Edits to a minibinder against peptide chain release factor N(5)-glutamine methyltransferase

The target was peptide chain release factor N(5)-glutamine methyltransferase from the Terrabacteria group, possibly a single domain of it.

Target sequence: MNKPEFISNVDFEILKSMYPDNMDEVIKKINNHYPVQYLIGNVNFYGYQIFVDERVLIPRFETEGLVEETLKLIKFKNITPKIIEVGTGSGCIAIALSKELNTQVTAIDISKSALEVATKNALYNEANVTFQLKEIKTGDFNSKYNILISNPPYVKYDEPVDPATKFEPQNALFADHNGLEFYEVILKRSHEFMDDTNIIAFEIGETQAPEIEILAKKEYPNANVIVKKDLQGRNRYLFVIND

Starting minibinder sequence: MVIKFSLEVYKELVSFLAKNKDNPDKEKVKEELEEKVKQHPGGDSEKMLVFIEVFDVPELLSMLAFSLYVARQ

Every structure and outcome here reflects a computed prediction of the interface, not a laboratory measurement.

Round 1. The P58F variant was predicted to bind more strongly than the starting design. Binder P58, in helix 4, had made no lasting contact, whereas phenylalanine lay against target M18 and G41. Covering this nonpolar patch probably outweighed the loss of a salt bridge between binder D56 and target K120. The variant became the running best.

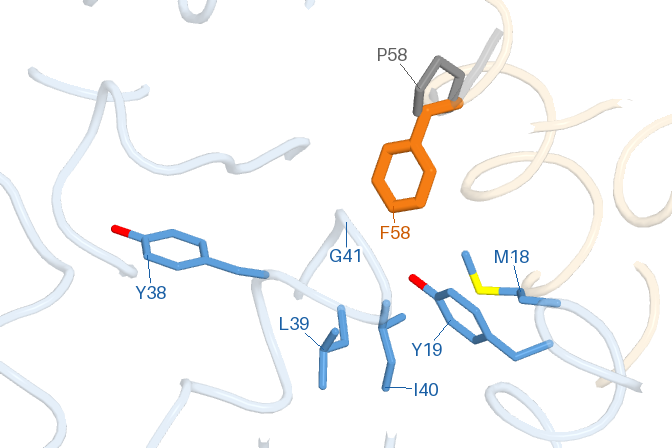
P58F, with the old side chain in gray, the new one in orange, and target M18, Y19, Y38, L39, I40 and G41 in blue. In every panel, a dashed line is a polar contact in that particular model; the description keeps to bonds found in a majority of the models.

Round 2. For V2P/F66N, the bottom line was essentially unaffected predicted binding. Binder loop residue V2 had grazed target Y124, and proline made no stable contact. In helix 4, asparagine met target Q49 as F66 had, suggesting that this polar neighbor did not need an aromatic partner. Neither edit was kept.

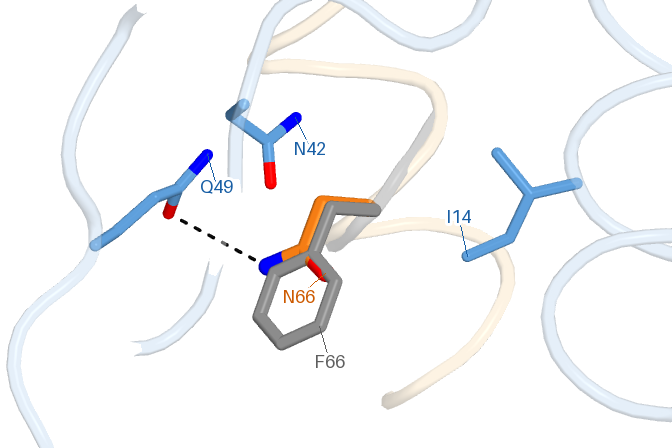
F66N with target I14, N42 and Q49.

Round 3. F51P yielded a binder expected to grip the target far less firmly than the running best. Binder F51, in helix 3, had rested on target Y124, and the variant could not be placed reliably on the target. Proline removes the aromatic ring and lacks the backbone hydrogen-bond donor that a helix uses, so lost packing and helix distortion were both plausible causes. The edit was discarded.

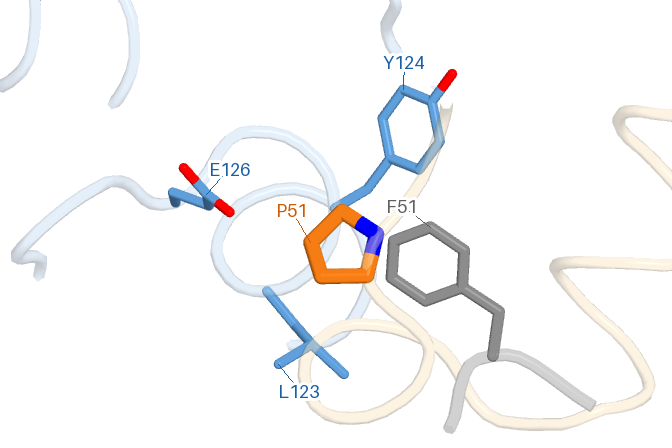
Binder F51P, overlaid on the earlier design's pose, with target L123, Y124 and E126.

Round 4. V2P/M48L was expected to make binding neither appreciably stronger nor weaker. Proline again gave up the light contact with target Y124, and binder position 48, in helix 3, had no consistent target partner as methionine or leucine. Binder F66 also lost its contact with target Q49, at no evident net cost. The running best was unchanged.

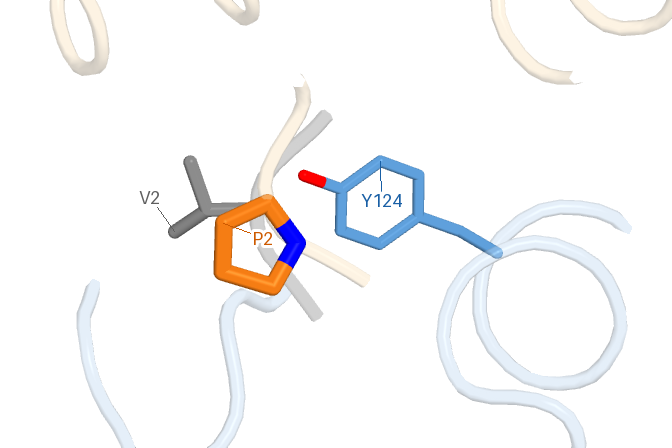
V2P with target Y124.

Round 5. With F55E, predicted affinity was greatly diminished versus the running best. Binder F55, in the loop between helices 3 and 4, had nestled against target F51 and K120, and the variant had no dependable bound structure. Although glutamate can pair with lysine, this site appeared to favor a ring against target F51 and the hydrocarbon part of K120. The edit was dropped.

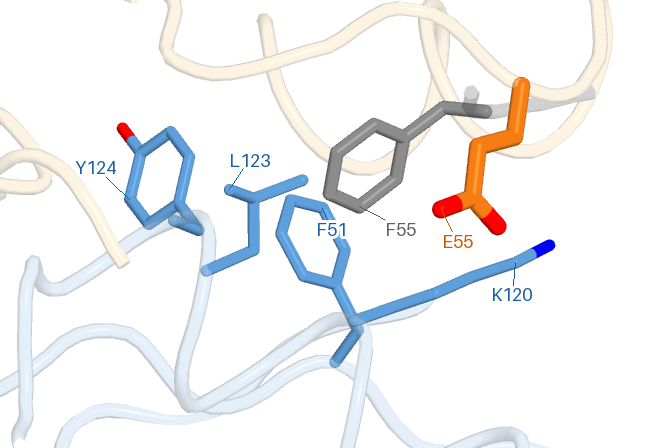
F55E, overlaid on the earlier design's pose, with target F51, K120, L123 and Y124.

Round 6. The Y69V variant was predicted to bind less strongly than the running best. Binder Y69, in helix 4, had spanned V10, E13 and I14 on a target helix, while valine reached only E13 and I14. The salt bridge from binder E59 to target R55 also disappeared. The smaller side chain probably covered too little of the target helix, and it was not kept.

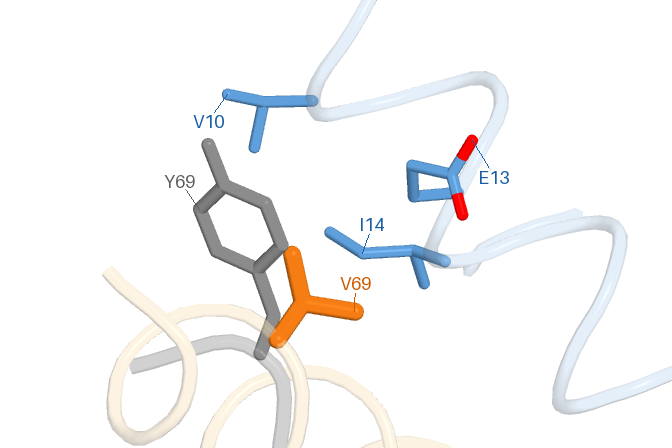
Y69V with target V10, E13 and I14.

Round 7. The net result of K21E/L61I was poorer predicted binding. At binder loop position 21, glutamate stayed against target Y19 but lost lysine's hydrogen bond to target N22. In helix 4, I61 touched target M18 as leucine had, although binder A18 no longer did. Either the charge reversal or the β-branched isoleucine, which suits helices less well than leucine, could have been responsible. Both edits were set aside.

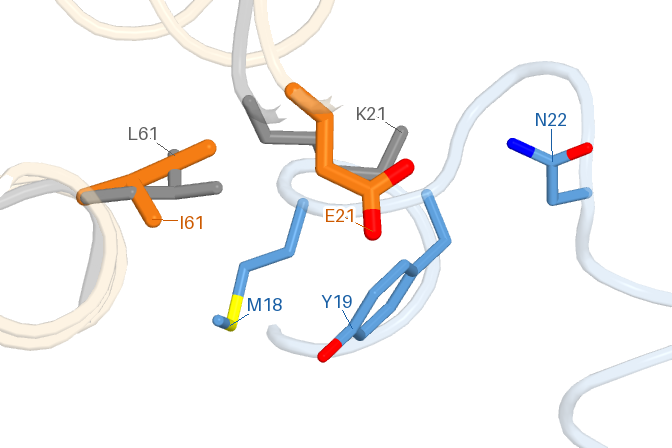
K21E/L61I with target M18, Y19 and N22.

Round 8. F58M/F66Q yielded a binder modelled as holding the target less firmly than the running best. Binder M58 lay against target Y19 instead of M18 and G41, and binder Q66 only brushed target I14, N42 and Q49, where F66 had rested on Q49. Given round 1, losing the ring at position 58 was a likely cause, although the edits were not separated. Neither was carried forward.

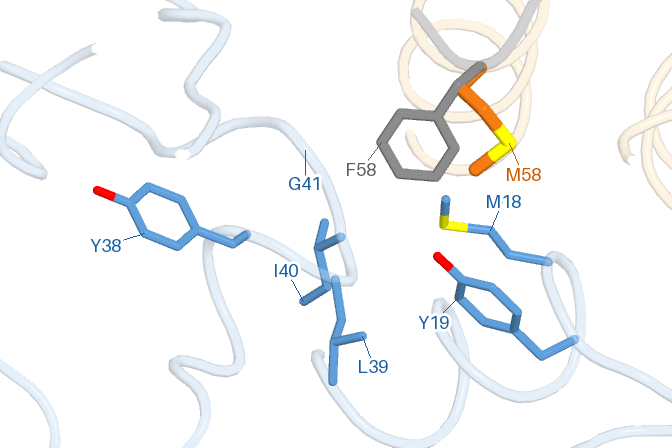
F58M with target M18, Y19, Y38, L39, I40 and G41.

Round 9. There was reason to expect that V2P/Y10L made binding stronger. Binder P2 grazed target Y124 much as valine had, and binder position 10, in helix 1, made no lasting target contact before or after. Binder I3, however, newly settled against target Y124. The effect may therefore have been indirect, through the positioning of the binder's N-terminal loop, and this round could not assign it to either edit. Both joined P58F in the running best.

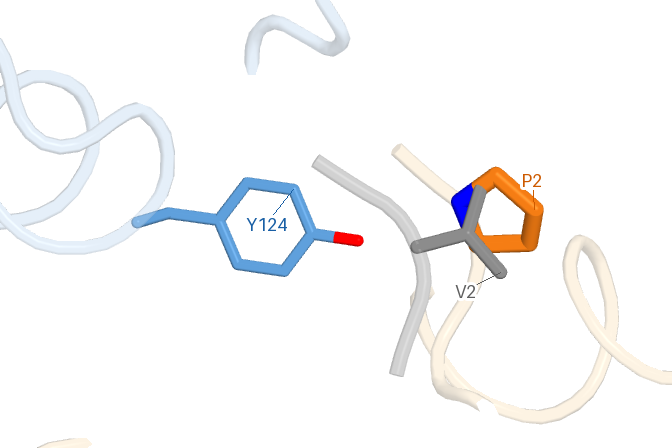
V2P with target Y124.

Round 10. V14I/Y69A left computed affinity diminished versus the running best. Binder position 14, in helix 1, kept its contact with target S17, but binder A69 touched only target I14, abandoning V10 and E13. Binder I3 and A18 also lost their respective contacts with target Y124 and M18. The result agreed with round 6 in suggesting a need for bulk at position 69, though V14I may have contributed. The pair was discarded.

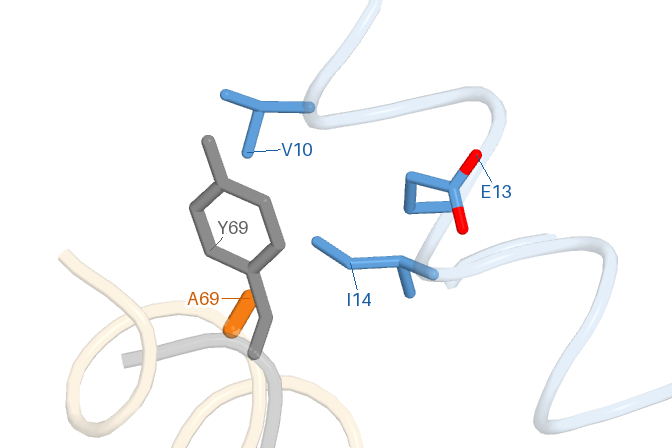
Y69A with target V10, E13 and I14.

Round 11. The K21I variant was predicted to bind about as strongly as the running best. Binder K21 had leaned on target Y19 and hydrogen-bonded to target N22, and isoleucine did neither. These contacts thus seemed dispensable, and the lost hydrogen bond alone was unlikely to explain round 7. Lysine stayed in place.

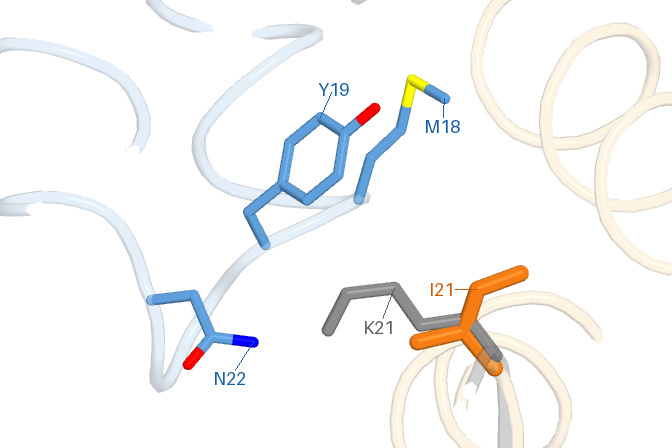
K21I with target M18, Y19 and N22.

Round 12. For K21R/F66Q, the bottom line was little change in predicted binding. Arginine preserved the contacts with target Y19 and N22 and added a hydrogen bond to the backbone of target M18, while glutamine took the place of F66 against target Q49. Unless the edits offset each other, glutamine was tolerated, which again pointed to F58M in round 8. Neither edit was adopted.

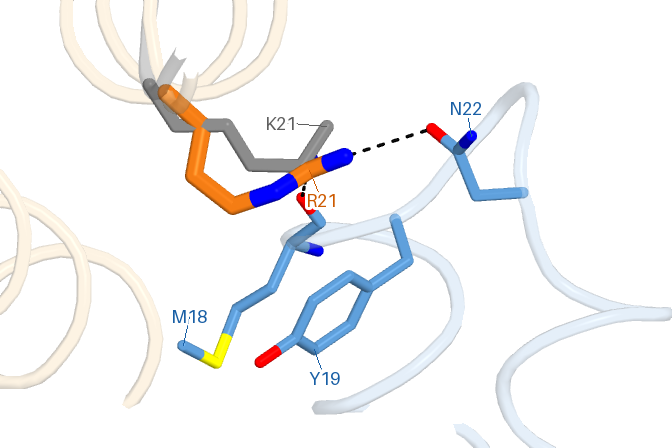
K21R with target M18, Y19 and N22.

Round 13. The reversion P2V yielded a binder expected to grip the target less firmly than the running best. Binder P2 had lightly touched target Y124, and valine made no persistent contact. This isolated a benefit of proline in the design carrying L10. So faint a contact explained little, and proline may instead have stiffened the loop. Any such benefit seemed to depend on context, since the pairs containing V2P in rounds 2 and 4 had brought no gain. P2 was retained.

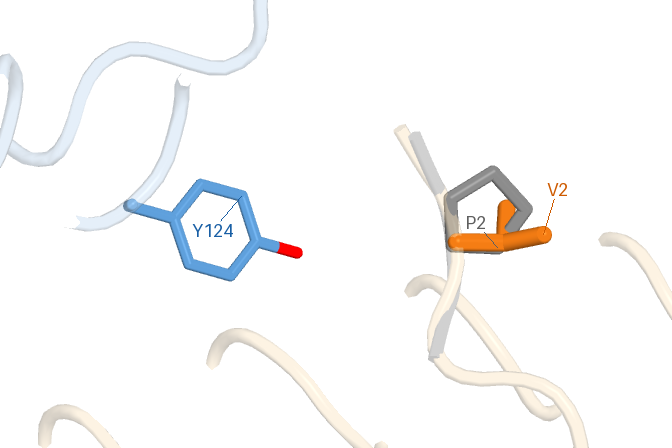
P2V with target Y124.

Round 14. F55H/E59K was expected to make binding much weaker. Binder F55 had contacted target F51, K120 and Y124, and binder E59, in helix 4, had formed salt bridges with target R55 and K120 despite lying near target D53. No reliable bound arrangement emerged for the variant. Histidine is more polar than phenylalanine, and lysine would face two positive residues, so either edit could have done the damage. Both were dropped.

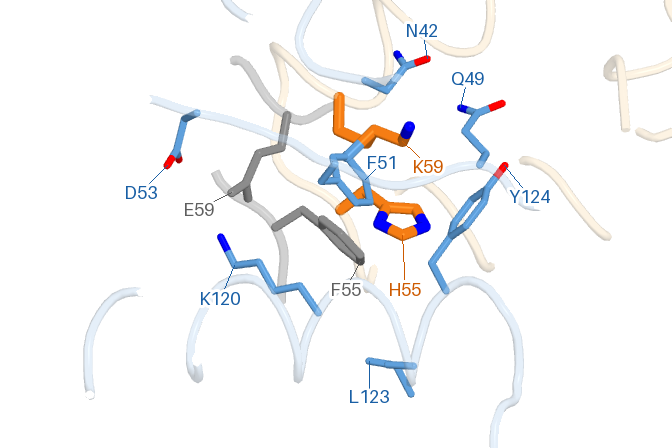
F55H/E59K, overlaid on the earlier design's pose, with target residues including F51, D53, K120 and Y124.

Round 15. With I3F/F55I, predicted affinity fell far below that of the running best. Binder F3 still met target Y124, but binder I55 kept only target F51 and K120, losing Y124. New contacts from binder M63 to target N42 and Q49 did not compensate. Position 55 may have needed the reach and flat shape of phenylalanine as well as its hydrophobicity, although a cost from the bulkier F3 could not be excluded. The pair was not kept.

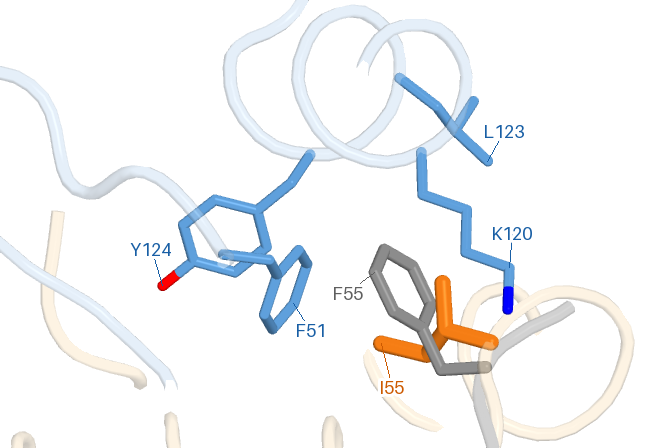
F55I with target F51, K120, L123 and Y124.

Round 16. The S62A variant was predicted to bind about as strongly as the running best. At this helix 4 position, alanine kept the contact with target G41 and the hydrogen bond from its own backbone to target N42. It lost serine's side-chain hydrogen bonds to target N42 and the I40 backbone, along with the contact with target F51, and binder I3 left target Y124. The hydroxyl apparently added little, perhaps because its bonds only repaid the cost of shedding water. Serine was retained.

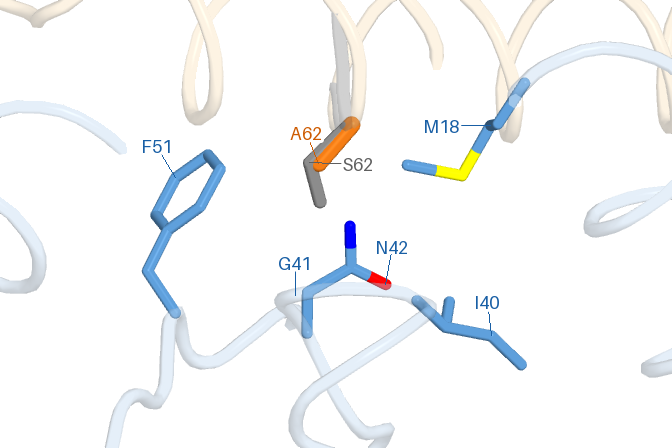
S62A with target M18, I40, G41, N42 and F51.

Round 17. The net result of Y69F was largely unaffected predicted binding. Phenylalanine covered target V10, E13 and I14 as tyrosine had, although binder I3 lost its contact with target Y124. Together with rounds 6 and 10, this suggested that the ring mattered more than the hydroxyl. The running best stayed as it was.

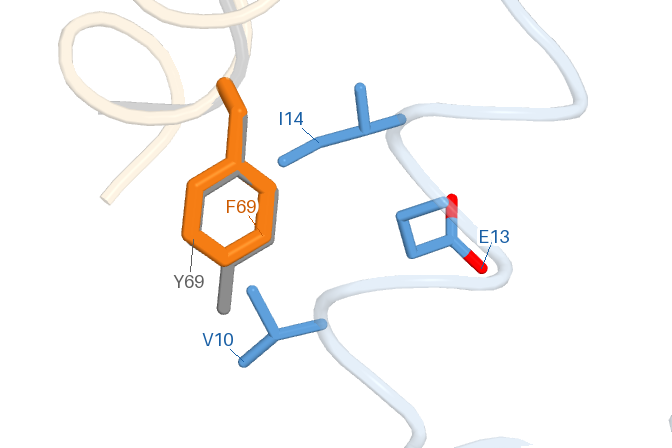
Y69F with target V10, E13 and I14.

The best design overall came from round 9 and carried V2P/Y10L/P58F. It was predicted to bind more strongly than the starting design, and its interface was modelled with confidence.

Final sequence: MPIKFSLEVLKELVSFLAKNKDNPDKEKVKEELEEKVKQHPGGDSEKMLVFIEVFDVFELLSMLAFSLYVARQ

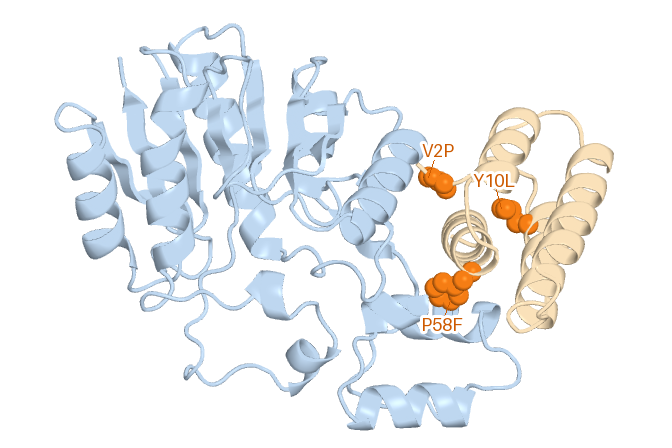
The final complex, with the target in pale blue, the binder in pale orange, and the side chains changed by V2P/Y10L/P58F as orange spheres.

Overall, the predictions favored a binder with aromatic side chains at four sites: F51 against target Y124; F55 against target F51, K120 and Y124; F58 over target M18 and G41; and tyrosine or phenylalanine at position 69 across target V10, E13 and I14. They also favored binder P2 in the presence of L10, probably for an indirect effect on loop shape. An acidic residue at binder position 59 appeared to suit target R55 and K120, although it was never edited alone. Binder positions 21, 62 and 66 were more permissive, and hydrogen bonds gained or lost at 21 and 62 were a poor guide to the outcome.

The predictions argued most strongly against proline at binder position 51 and glutamate at 55, and every other variant lacking F55 also fared far worse, though each carried a second edit. They likewise disfavored small side chains at position 69. Methionine at 58, isoleucine at 61 and charge reversal at 21 or 59 warranted caution, but on the evidence of paired edits only.